Q: A histidine sits in a loop at the binding site of this target, a YjbQ family protein from Chloroflexota. How does a 75-residue minibinder meet it?

Target: MVTEKITQLHKIESSKSDFIVFAETLNYETNHALEFIDITEPVREFVSRSDVKYGQLTVSSDHTTAAVIVNENEPLLINDMARILARFAPTGDYYEHNDFSIRTTNMTSAESANAHAHCQHLLLGGSESLPIHNGVLRLGRWQSIFFVELDHARPRSIYLQAIGVKGSDQE

Starting binder: MMTSPERERRLAELRARRDELQRIFGALLERSVAVVVNNPVGDPGARRVLAEIREGRAEVEEQLREVARARRALR

A: That histidine, H152, touches the binder's first helix, which also runs past the target's L34, R83 and R87. The second helix lies against target residues including N31, H32 and N79. All structures and shifts in binding here come from computation, not measurement. Each round alters the template, meaning the best design so far.

Q: What does R57K do? In the second helix, R57 hydrogen-bonds to the target's N79.

A: The predicted effect is positive, and K57 enters the template. Lysine keeps that bond, while the binder's L29 reaches target L34 and its L64 reaches target N31. The shorter side chain may let the helices settle differently.

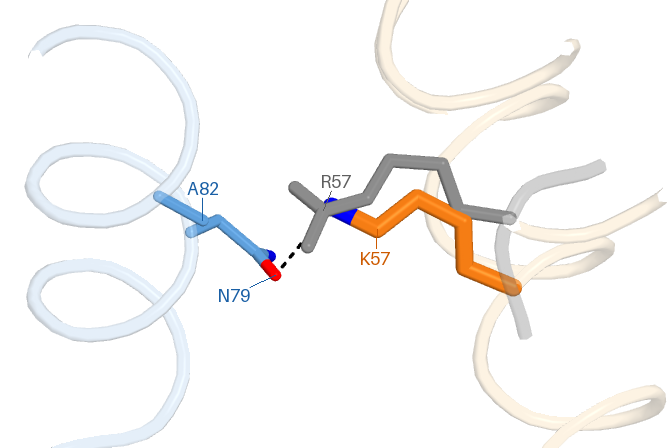
R57K beside target N79 and A82, with the old side chain gray, the new one orange and target residues blue. In every panel, a dashed line is a polar contact in that particular model; the discussion ignores those that don't recur across predictions.

Q: And Q22E, in the first helix? Q22 now touches target N31, H32 and A153, bonding to the backbone of A153.

A: It comes out ahead in the prediction and is kept. E22 hydrogen-bonds to the backbone of target A33 and rests against H152, which the binder's R18 also engages. Glutamate is a good acceptor for a backbone NH, though that bond alone may not explain the gain.

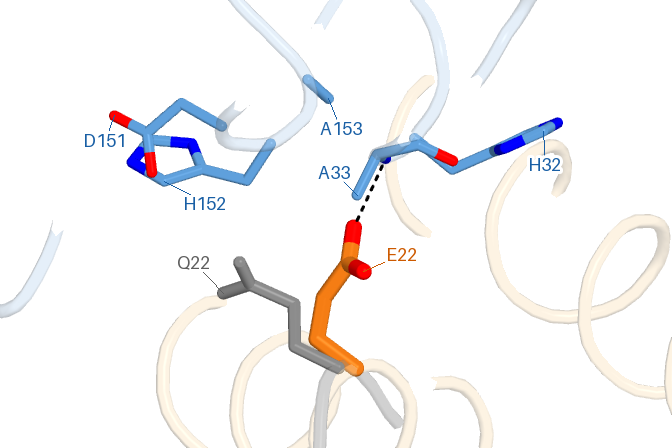
Q22E near target H32, A33, H152 and A153, with the old binder overlaid on the new pose.

Q: What about V33A+V36N+R75K? Both valines touch target R83, V33 also meets R87, and R75 forms a salt bridge with target E29.

A: The modelled interaction gets much weaker. The new alanine reaches only R87, and N36 and K75 have no lasting partner. Lost packing and the lost salt bridge could both matter, but their shares cannot be separated.

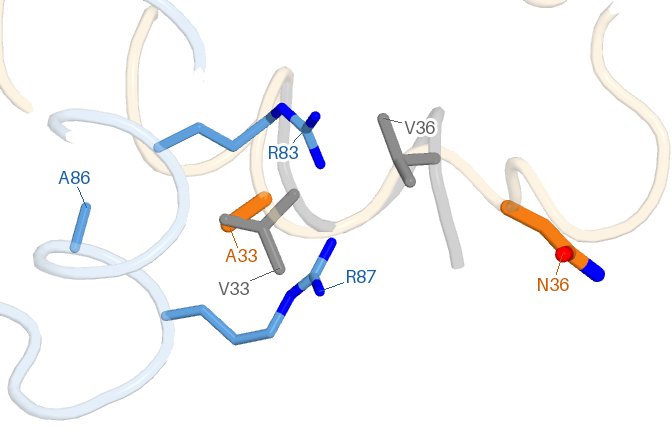
V33A and V36N facing target R83, A86 and R87.

Q: In the first helix, R18 lies against target H152 and hydrogen-bonds to it. How does R18N fare?

A: The prediction is about level, so the template stays. N18 makes no steady contact, and the binder's E22 lets go of target A33 and H152. These contacts may be dispensable, or offset by a new bond from binder R72 to the backbone of target T30.

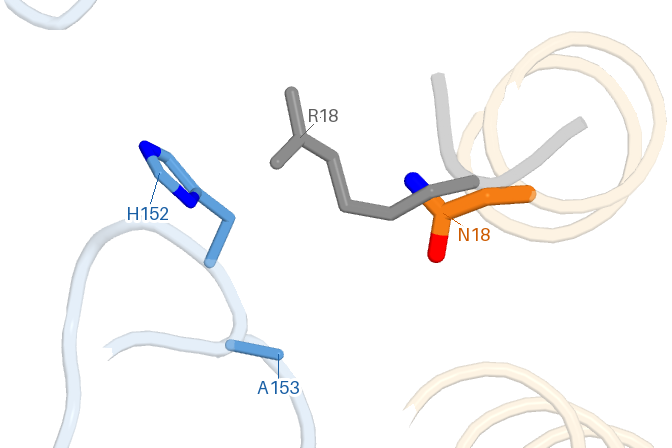
R18N beside target H152 and A153.

Q: What happens with E30P? The binder's E30 touches P90 in a target loop and bonds to the backbone of G92.

A: This design is inferior by the score. P30 has no hold on that loop. Proline also lacks the backbone NH that a helix relies on, so it may strain the first helix.

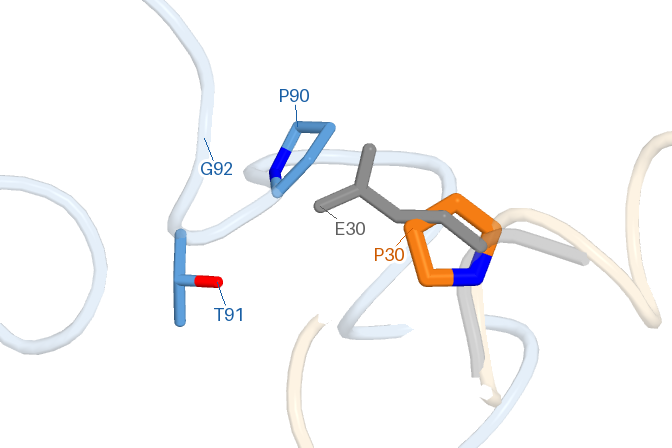
E30P by target P90, T91 and G92.

Q: Does R18Q, replacing the same arginine at target H152, make a difference?

A: The predicted effect is roughly neutral, and R18 remains. Glutamine only grazes H152, and binder E22 again loses its contacts. Since both amides are tolerated, the arginine's bond probably contributes little.

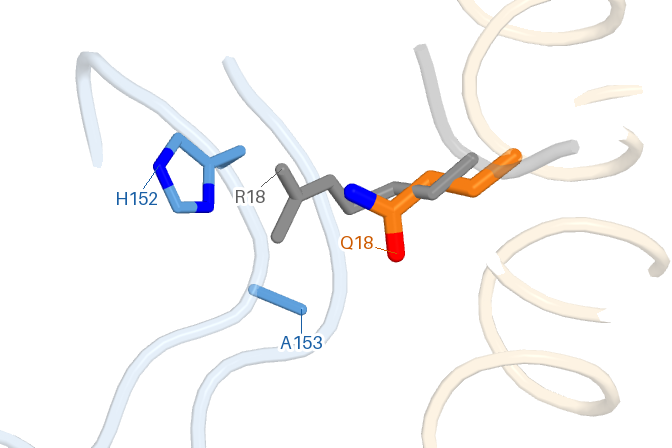
R18Q with target H152 and A153.

Q: S32, in the first helix, sits against target R83. What comes of S32Q?

A: It falls far behind in the prediction. Q32 still touches R83, but binder F25 leaves target A33, and K57 loses its bond to target N79. The longer side chain may crowd this spot and disturb the fit farther away.

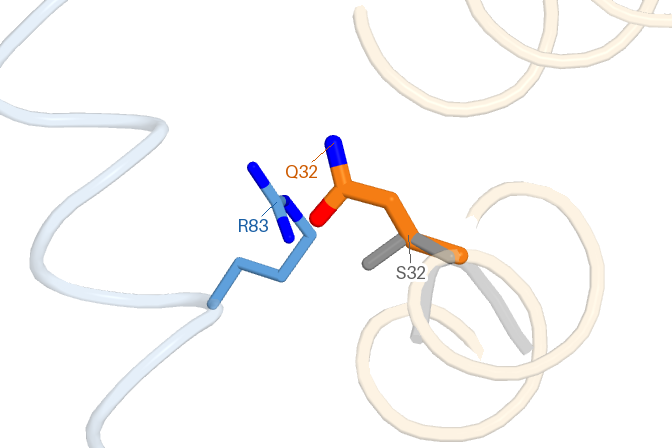
S32Q next to target R83.

Q: How about E22P+E30L+R75D? On the target, E22 engages A33 and H152, E30 meets P90 and G92, and R75 pairs with E29.

A: The predicted effect is strongly negative. The binder shifts its position, P22 lands against target H32, and neither L30 nor D75 holds a contact. A proline within a helix and an acid replacing a glutamate's partner are both plausible causes, but neither is isolated.

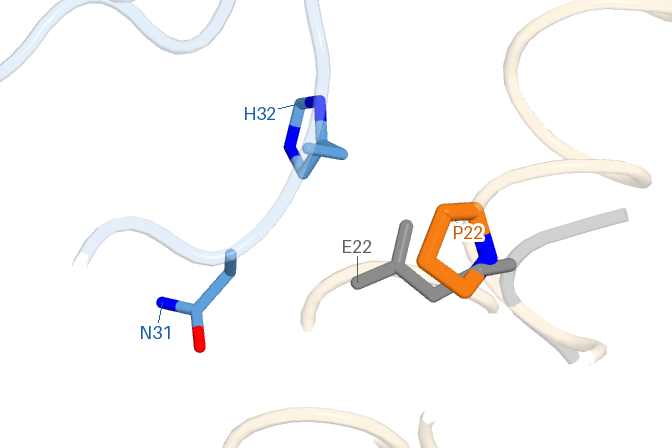
E22P near target N31 and H32, with the old binder superposed on the new pose.

Q: A68, in the second helix, only brushes target T30, N31 and A153. What does A68S bring?

A: The modelled interaction gets weaker. Serine touches N31 and hydrogen-bonds to its backbone, while binder E22 slips off target H152. The new bond perhaps fails to repay the cost of taking a hydroxyl out of water.

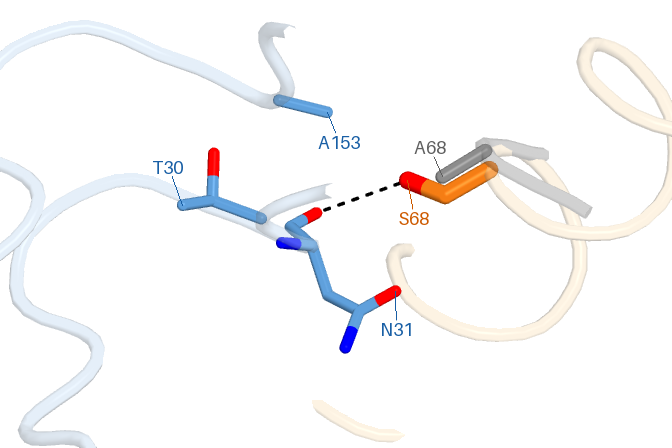
A68S among target T30, N31 and A153.

Q: And V33D, where the valine rests against the target's R83 and R87?

A: It comes out behind in the prediction. Aspartate forms salt bridges with both arginines, yet binder E22, F25 and E30 each lose contact elsewhere. Arginine has a nonpolar stem as well as a charged tip, and valine may suit those stems better. Aspartate is also a poor helix former.

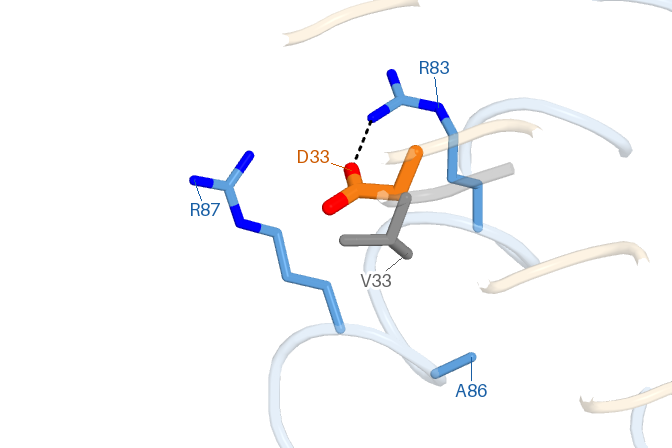
V33D opposite target R83, A86 and R87.

Q: R65 leans on target N31 from the second helix. What is the result of R65Q?

A: The predicted effect is negative. Glutamine still touches N31 and nothing else is lost, so the contacts do not explain it. The missing positive charge is one possibility.

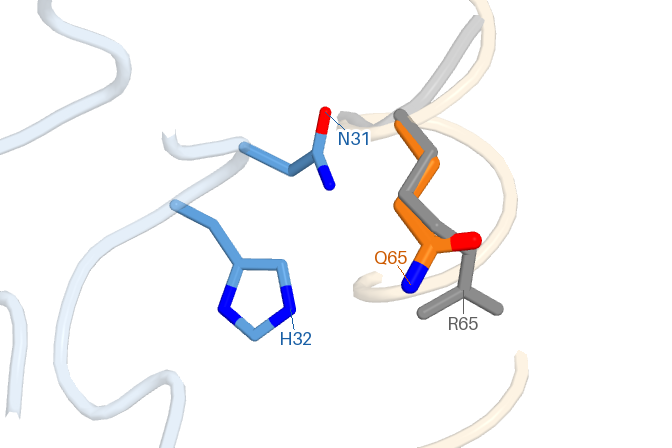
R65Q alongside target N31 and H32.

Q: What of the round with E22F+R65E+R71I? E22 meets target A33 and H152, R65 meets N31, and R71 just skims A153.

A: By the score, it is far inferior. F22 lies against target A33, T91 and H116, but binder R18 loses H152, F25 loses A33, and I71 has no stable contact. E65 stays on N31, close to the target's E35. Repulsion between those acids may contribute, although the changes are not tested singly.

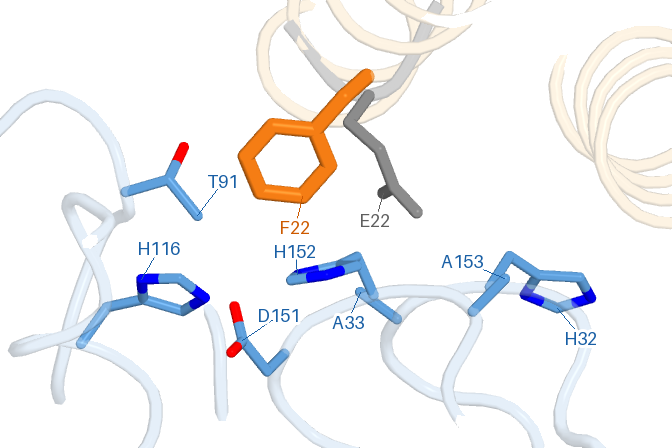
E22F amid target residues including A33, T91, H116 and H152.

Q: How does R65L do, with leucine replacing the arginine at target N31?

A: The modelled interaction weakens. Leucine keeps the N31 contact, and binder E30 even gains a bond to the backbone of target T91. Every replacement of R65 removes a positive charge near target E35, which suggests that the charge is useful.

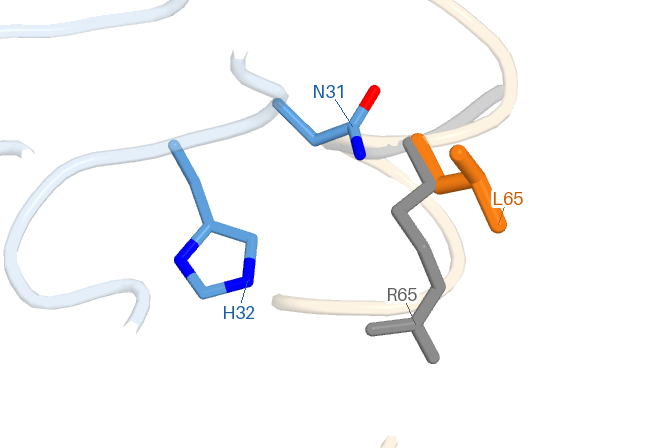
R65L beside target N31 and H32.

Q: Back in the first helix, V33 lies against target R83 and R87. What follows from V33W?

A: The design is inferior by the score, so valine stays in the template. Tryptophan touches the same two arginines, but binder E22 comes away from target A33 and H152, and binder F25 also loses A33. The bulky ring may push the helix out of place. Taken with V33D, this suggests that the position suits a compact nonpolar side chain.

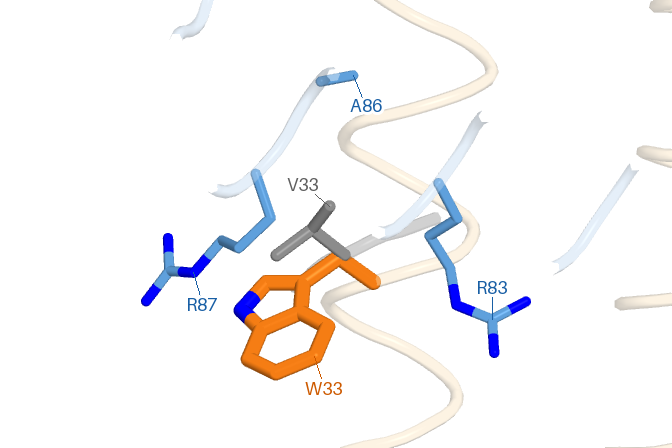
V33W across from target R83, A86 and R87.

Q: What about G26W+E30H+V37D, all in the first helix? G26 scarcely reaches target T91, E30 meets P90 and G92, and V37 lightly touches R87.

A: The modelled interaction gets stronger, and all three changes join the template. W26 nestles against target A33, L34, T91 and H116. H30 keeps P90 and hydrogen-bonds to the backbone and side chain of T91, while D37 forms a salt bridge with R87. Binder E22 takes over from R18 in bonding to target H152 and gives up its bond to A33. Tryptophan plausibly fills space that glycine leaves empty, but the credit belongs to the set.

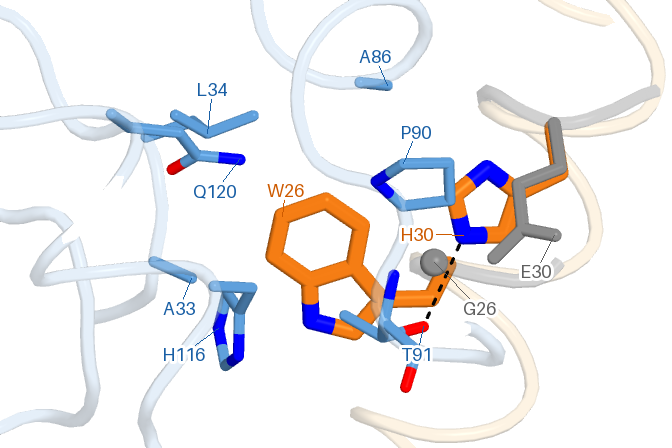
G26W and E30H with target residues including A33, L34, P90, T91 and H116.

Q: Which design is best overall?

A: The one carrying Q22E+G26W+E30H+V37D+R57K. It is far superior to the start by the score, and its interface is predicted with confidence.

Final binder: MMTSPERERRLAELRARRDELERIFWALLHRSVAVVDNNPVGDPGARRVLAEIREGKAEVEEQLREVARARRALR

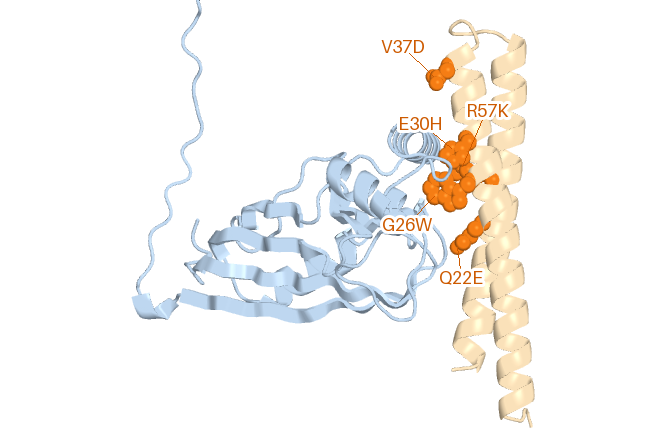
The whole final complex, with the target pale blue, the binder pale orange and side chains that differ from the start as orange spheres.

Q: So what does this target want from a binder?

A: The predictions favor a nonpolar face on the first helix: F25 and W26 around target A33 and L34, then L29, V33 and V36 along the target helix bearing R83 and R87. Polar residues border it, with E22 at target H152, H30 at T91 and D37 at R87. W26, H30 and D37 are supported only as a group.

Farther along the binder, they favor lysine at 57 for target N79 and arginine at 65 beside N31, with R72 and R75 retained at target E29. Binder position 18 tolerates either amide.

They disfavor glutamine in place of the binder's small S32, aspartate or tryptophan at 33, proline at 30, serine at 68, and loss of the positive charge at 65. An added hydrogen bond or salt bridge does not ensure stronger predicted binding when the fit suffers elsewhere.